The target was an HPt domain-containing protein from Rhodospirillales: MAEDDDLLPDLDPEALARAEAALQSLSAGYLGWAEADVASLRAGLAEMGAHPGRRADILPRLFRVAHDMKGQAATFDYPLVSDIGNRLCRFIEAHPQPDIAAEARITLLVEAIAEVLDKRLSGDGGAPGRALLDRLG

The starting design was a 69-residue minibinder: MENDDDILEELRRMALHFLAYLDKNPDADDDELERQFDYYKRQFRRRFPDAYPRYQRVFDRLFEVLRDR

Here is the predicted structure of the unmutated complex.
């Protein structure tokens, strides 16, 4: 009997297969969560544009969504979302009362995240990913 | 980043531990399953305290998929 008592019930092929299937289910679920997060960002931008007096309530919510996307996307093989999410977080921090031009920049960054997800630009995103990042300048 | 690979590995470990628990405890009720899965979530929190708050949707899905298969 050569089983290592400090390890999981190792070498059970069925358990390993079920664990891998569960992890694949998480990866499949990520795009849905990310799309919902983009929808939340878009809704917040529209609300902020329609109701500038509510900016103090809305902008922190946009930041929190962007921050969560920044911190999670790379784990699910979307480092471009993490990169753009980081840029979005930093821009929101620098513009606590955004004017029209700043709100347009926030929109550009949100739509760039949407494009990464729509086109499934996982990993480094290849040539389309590089072109997207170049457009964001 | 190495942190992202480490998080995926921890999620894998959580899945394997929970599956082993289910196999050894076929009569465990929902409260026992939740308490046991909460133990794994606490280990995740200790190792990745900054990531823990944003992974709740991931934990919920993992628990659901593993339990309800």

The site was a largely helical surface. The binder's first helix lay along target A19 and L23, with a salt bridge from binder R12 to target E20. Its third helix crossed a hydrophobic patch formed by target A22, L26, W33 and F76, and made polar contacts with target D37, G71, Q72 and T75.

All structures and binding effects here were predicted by computation, with no input from experiment. Each design was made from, and compared with, the best one so far, called the reference.

## Design 1

Four binder mutations came together: M to S at position 1, P to S at 53, R to Q at 54 and Y to H at 55. Predicted binding was stronger. R54 had hydrogen-bonded to the backbone of target G71, whereas the shorter Q54 bonded to both the side chain and backbone of target H67. H55 kept the tyrosine's hydrogen bond to target T75, and binder R57 gained one to target Q72. S1 and S53 made little or no contact. The rearranged polar network may explain the gain, and all four mutations were carried forward.

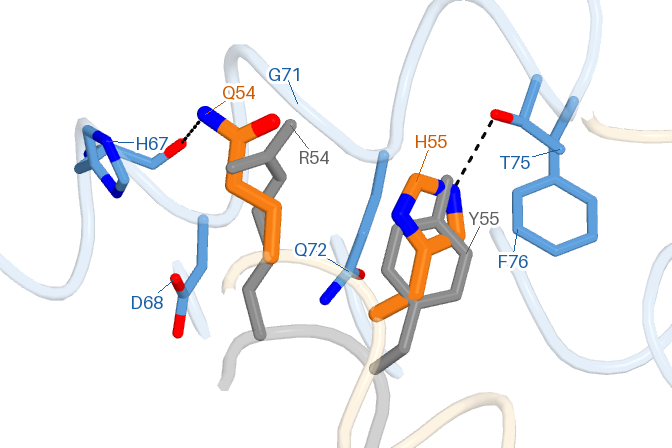
R to Q at 54 and Y to H at 55 near target H67, G71, Q72 and T75, with old side chains gray, new ones orange and target residues blue. Throughout, dashed lines are the polar contacts of just the one model drawn; some don't hold up in repeat predictions, and the text doesn't count them.

## Design 2

The mutations were R to Y at position 12, A to W at 15, Q to H at 54 and H to R at 55. Predicted binding became much weaker, and the complex could not be modelled reliably. Tyrosine could not replace the salt bridge to target E20, and tryptophan probably needed more room than alanine had occupied against target A19. The hydrogen bonds to target H67 and T75 were also at risk.

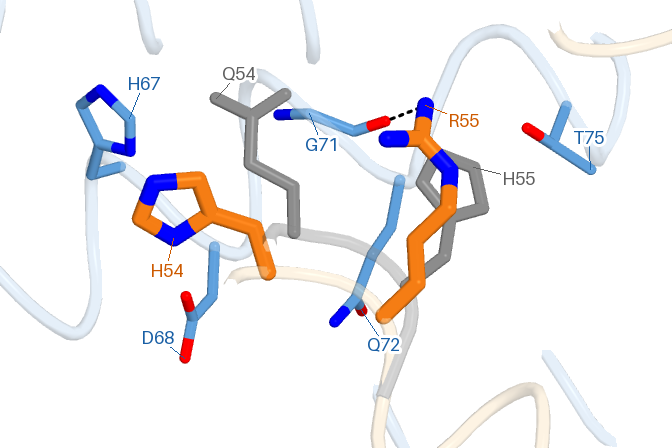
Q to H at 54 and H to R at 55, beside target H67, Q72 and T75.

## Design 3

Changing L to E at position 8, R to Y at 12, A to I at 15 and L to F at 19 gave far weaker predicted binding. Y12 only grazed target E20, so the salt bridge was gone, and E8 found no firm partner. I15 and F19 extended their contacts to target L23 and A22 respectively, but touching more of the target did not rescue the design.

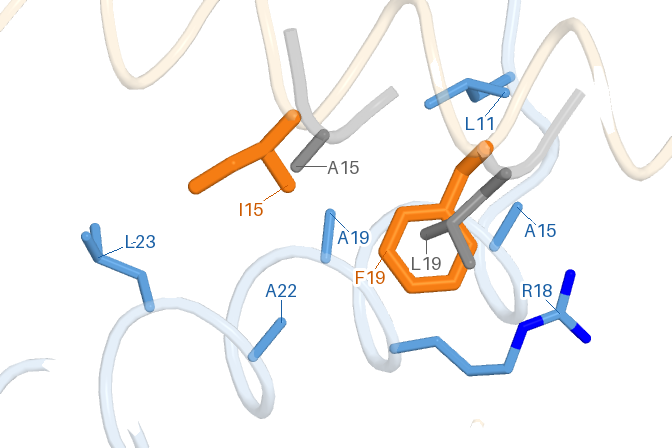
L to F at 19 and A to I at 15, near target R18, A19, A22 and L23.

## Design 4

This design changed R to Y at position 13, A to K at 15, R to D at 57 and L to S at 66. Predicted binding was much weaker, with no dependable placement of the binder. R57 had rested against target W33 and paired with target D37, so aspartate there could have turned attraction into repulsion. K15 and S66 also put polar groups where hydrocarbon had met target A19 and A22.

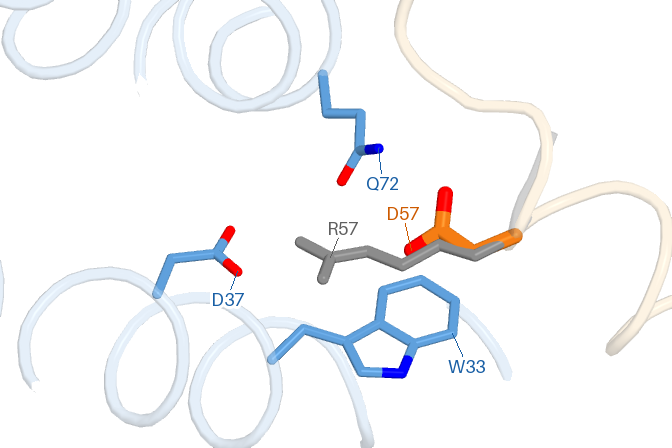
R to D at 57, superimposed on the reference pose, with target W33, D37 and Q72.

## Design 5

With D to P at position 4 and L to F at 62, predicted binding was about the same. P4 touched target A74 as the aspartate had. F62 spread from target L26 onto A22 and L23, while binder Q54 lost its hydrogen bonds to target H67, so gains and losses may have cancelled. Neither mutation was kept.

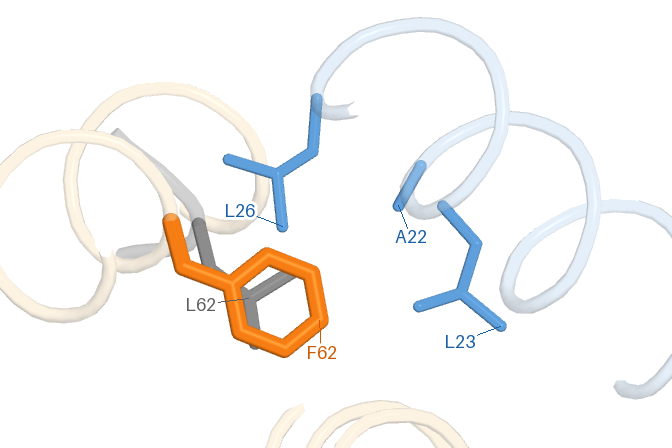
L to F at 62, against target A22, L23 and L26.

## Design 6

The pair H to Y at position 17 and L to V at 66 made predicted binding weaker. Y17 exchanged a hydrogen bond to the backbone of target L7 for one to target D5, and no longer lay against target L7 and L8. The shorter V66 scarcely reached target A22. Reduced packing at either position could have contributed.

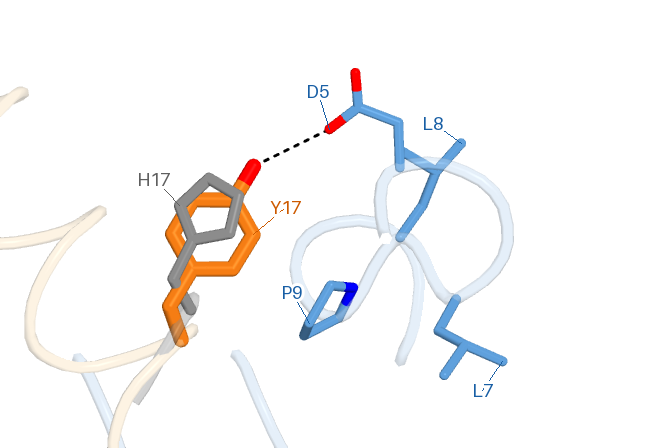
H to Y at 17, near target D5, L7, L8 and P9.

## Design 7

The mutations were L to R at position 8 and V to L at 65. Predicted binding was stronger. Binder L8 had only brushed target L23, but R8 hydrogen-bonded to the backbone of target A74 and T75, plausibly because carbonyls near a helix end are available to arginine's donors. L65 kept valine's contacts with target A22 and S25 and also reached L26. Either could have helped, and both entered the reference.

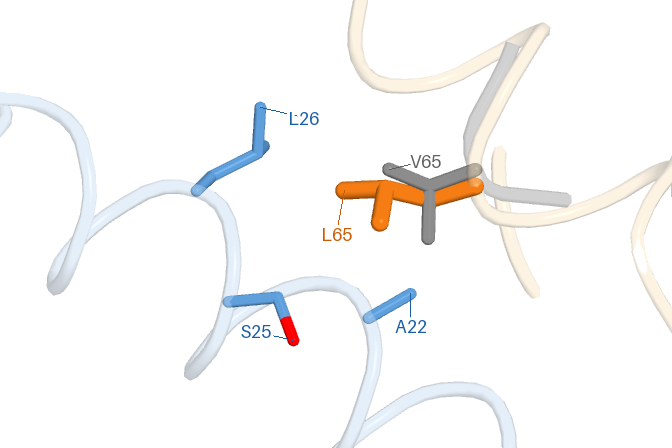
V to L at 65, facing target A22, S25 and L26.

## Design 8

Here the mutations were H to A at position 17, L to Q at 22, R to A at 61 and D to N at 68. Predicted binding hardly changed. Binder positions 22 and 68 lay off the interface, and H17 had only fleeting contacts in this reference. A61 lost target L26 but still touched W33, suggesting that the long arginine was dispensable. The reference stayed in place.

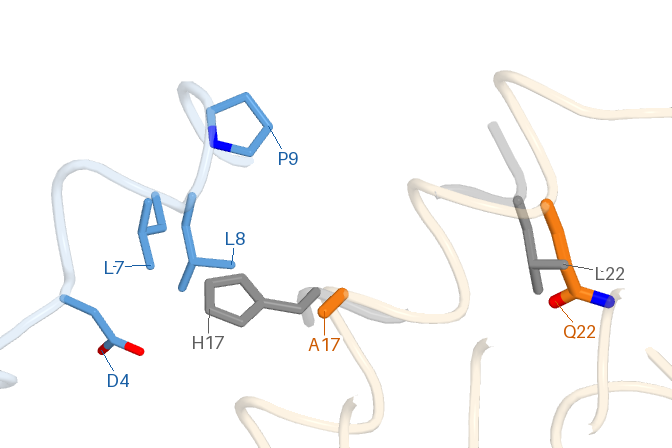
H to A at 17 and L to Q at 22, with target D4, L7, L8 and P9.

## Design 9

Changing I to V at position 7 and H to E at 17 left predicted binding essentially unchanged. V7 skimmed target T75 just as isoleucine had, and E17 gave up only marginal contacts near the target's N-terminus. Both positions appeared peripheral, and the design was not adopted.

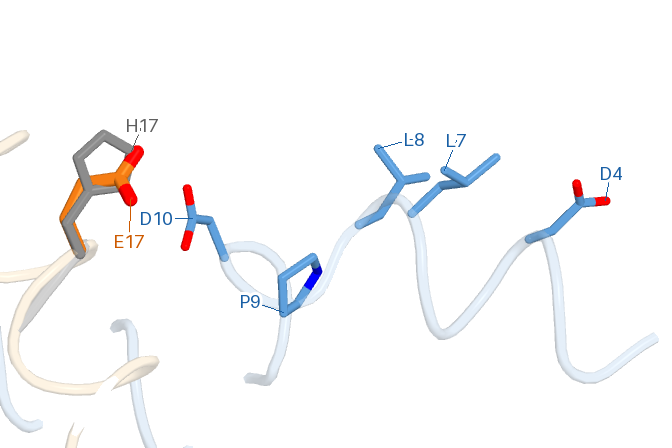
H to E at 17, near target residues D4 and L7 through D10.

## Design 10

This design combined R to K at position 8, Y to H at 39, L to F at 65 and L to I at 66. Predicted binding was far weaker, and the binder shifted on the target. K8 kept the charge but lost the backbone hydrogen bonds to target A74 and T75. F65 touched target A21 in place of L26, perhaps because the ring fitted poorly where leucine had sat. I66 still met target A22, and H39 remained outside the interface.

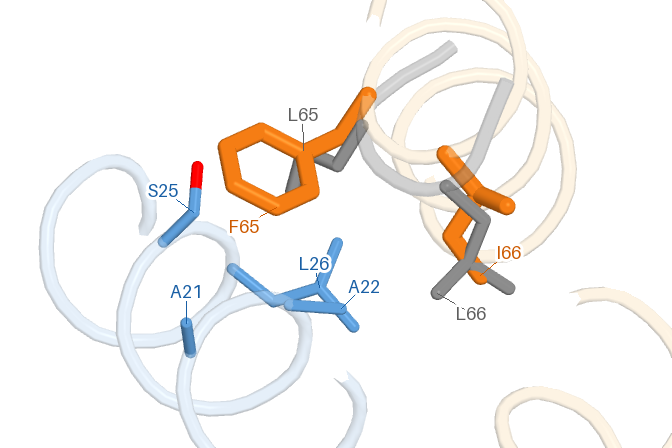
L to F at 65 and L to I at 66, with target A21, A22, S25 and L26.

## Design 11

The mutations were N to D at position 3, D to P at 4, H to E at 17 and D to E at 50. Predicted binding came out stronger. D50 had made no lasting contact, whereas E50, longer by a methylene, formed a salt bridge with target K70 and a hydrogen bond to target H67, as binder Q54 lost its bond to that side chain. D3 and E17 had no steady partners, and P4 retained target A74. E50 was thus the likeliest contributor, though it was not tested alone. All four were carried forward.

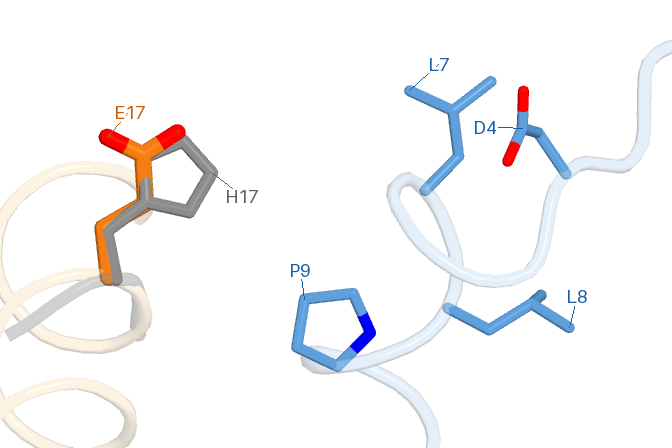
H to E at 17, with target D4, L7, L8 and P9.

## Design 12

With R to K at position 12, L to Q at 19, S to N at 53 and L to Y at 65, predicted binding was much weaker. K12 stayed against target L23 but lacked the salt bridge to E20. Q19 lost leucine's contact with target A19, while N53 remained marginal. Y65, like phenylalanine before it, met target A21 and missed L26, again hinting that a ring suited this spot poorly.

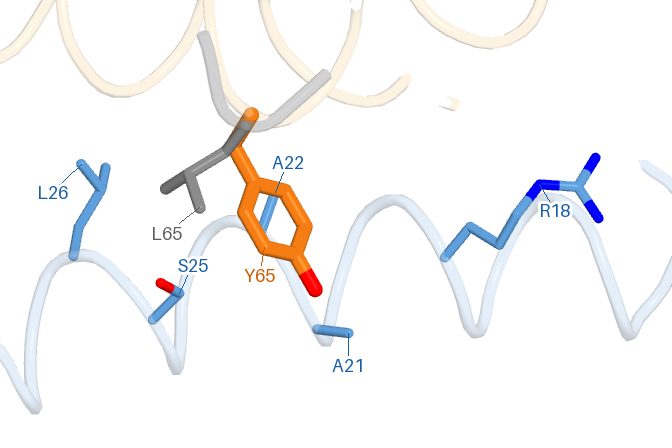
L to Y at 65, near target A21, A22, S25 and L26.

## Design 13

The mutations were P to V at position 4, L to W at 19, R to E at 57 and R to L at 61. Predicted binding was far weaker, and no trustworthy complex emerged. E57 would have faced the like charge of target D37, and W19 may have been too bulky for the space beside target R18 and A19. The individual effects could not be separated.

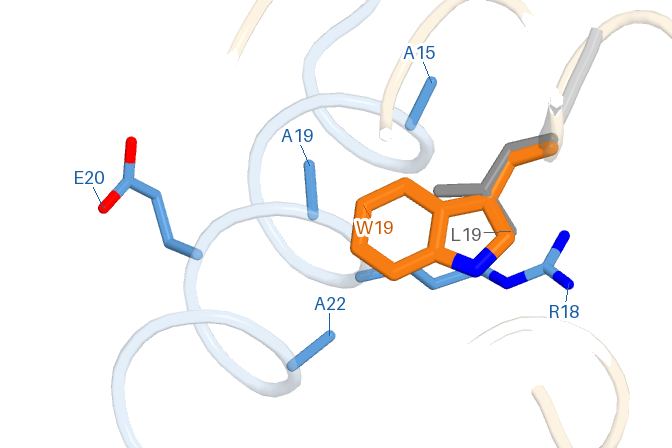
L to W at 19, overlaid on the reference pose, with target A15, R18, A19 and A22.

## Design 14

After D to K at position 23 and R to K at 45, predicted binding remained much as before. D23 had formed a salt bridge with target R18, and K23 formed one with target D12 instead. The reversal was probably tolerated because partners of both charges lay nearby. Position 45 stayed clear of the target, and neither mutation was retained.

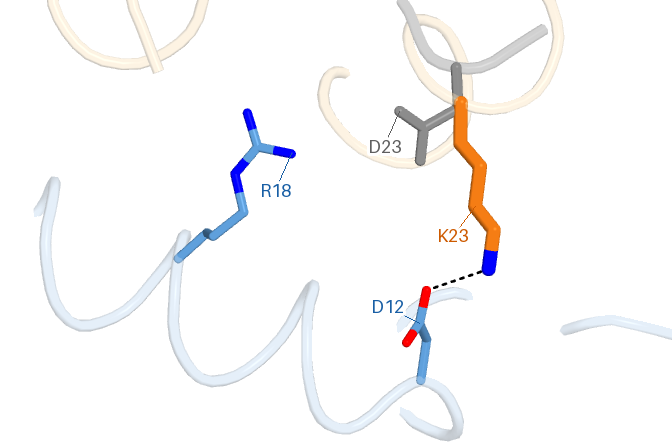
D to K at 23, with target D12 and R18.

## Design 15

This design changed P to L at position 4, S to G at 53, R to P at 61 and L to F at 62. Predicted binding was much weaker, leaving the binder's placement uncertain. Binder R61 and L62 had both lain against target L26, yet A61 and F62 had each been tolerated earlier. Damage to the third helix therefore seemed more likely, since proline interrupts backbone hydrogen bonding and glycine adds flexibility.

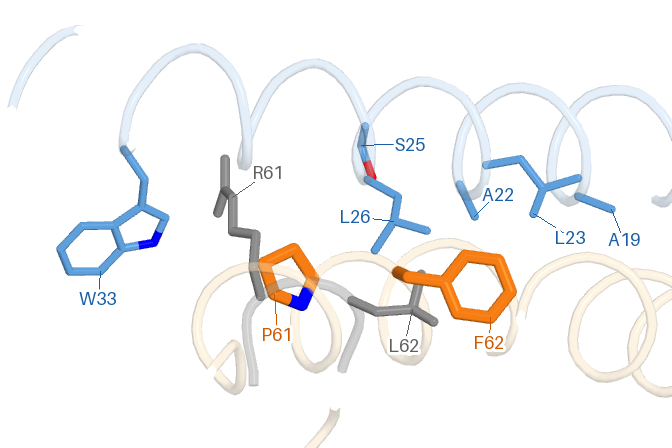
L to F at 62 and R to P at 61, near target A22, L23, L26 and W33.

## Design 16

The mutations E to D at position 50 and R to E at 57 gave weaker predicted binding. D50 fell short of target H67 and K70. E57 lost arginine's contacts with target W33 and Q72 and sat close to target D37, acid against acid. Both losses plausibly mattered.

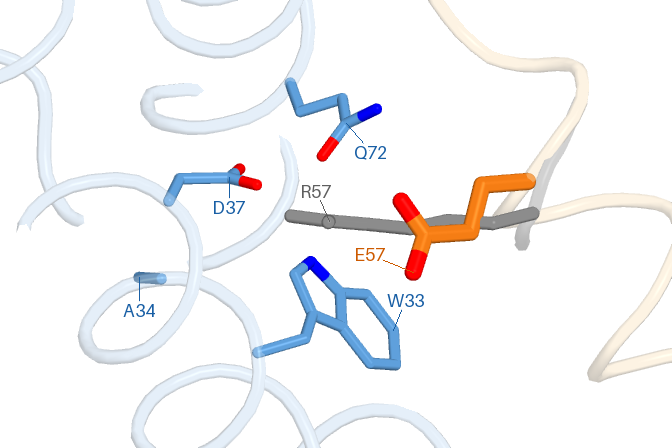
R to E at 57, beside target W33, D37 and Q72.

## Design 17

The mutations were I to V at position 7, R to M at 8, F to W at 37 and R to A at 61. Predicted binding showed no real change. M8 traded hydrogen bonds to the target backbone for hydrophobic contact with target L23 and F76, apparently a comparable alternative. A61 again held target W33, while V7 and W37 made little or no contact. The reference was kept.

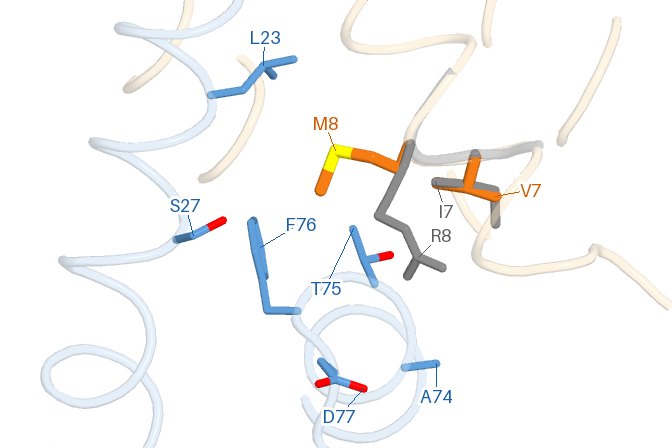
R to M at 8 and I to V at 7, near target L23, A74, T75 and F76.

## What the predictions favored

Design 11 was the best overall, with a confidently modelled interface and much stronger predicted binding than the starting design.

Its sequence was: SEDPDDIREELRRMALEFLAYLDKNPDADDDELERQFDYYKRQFRRRFPEAYSQHQRVFDRLFELLRDR

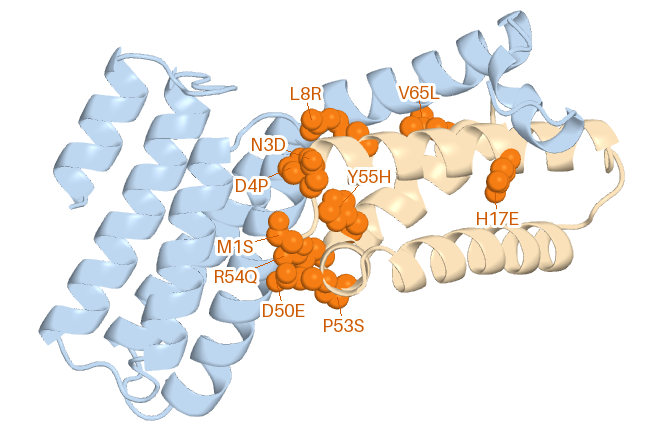
The whole final complex, with the target pale blue, the binder pale orange and side chains that differ from the start as orange spheres.

Because mutations came in groups, the preferences at single positions remained inferences. On the binder's third helix, the predictions favored hydrophobic V58, L62, L65 and L66 over the patch around target A22, L26, W33 and F76. Beside these, they favored R57 opposite target D37, a glutamate at 50 long enough to reach target K70, and hydrogen bonding from Q54 and H55 to target H67 and T75.

On the first helix, they favored R12 against target E20, with small A15 and aliphatic L16 and L19 around target A19. Position 8 accepted either arginine bonded to the target backbone or methionine against target L23 and F76.

The changes to avoid, on these predictions, were an acid at binder position 57, loss of arginine at 12, larger residues at 15, aromatic rings at 19 or 65, and proline or glycine within the third helix.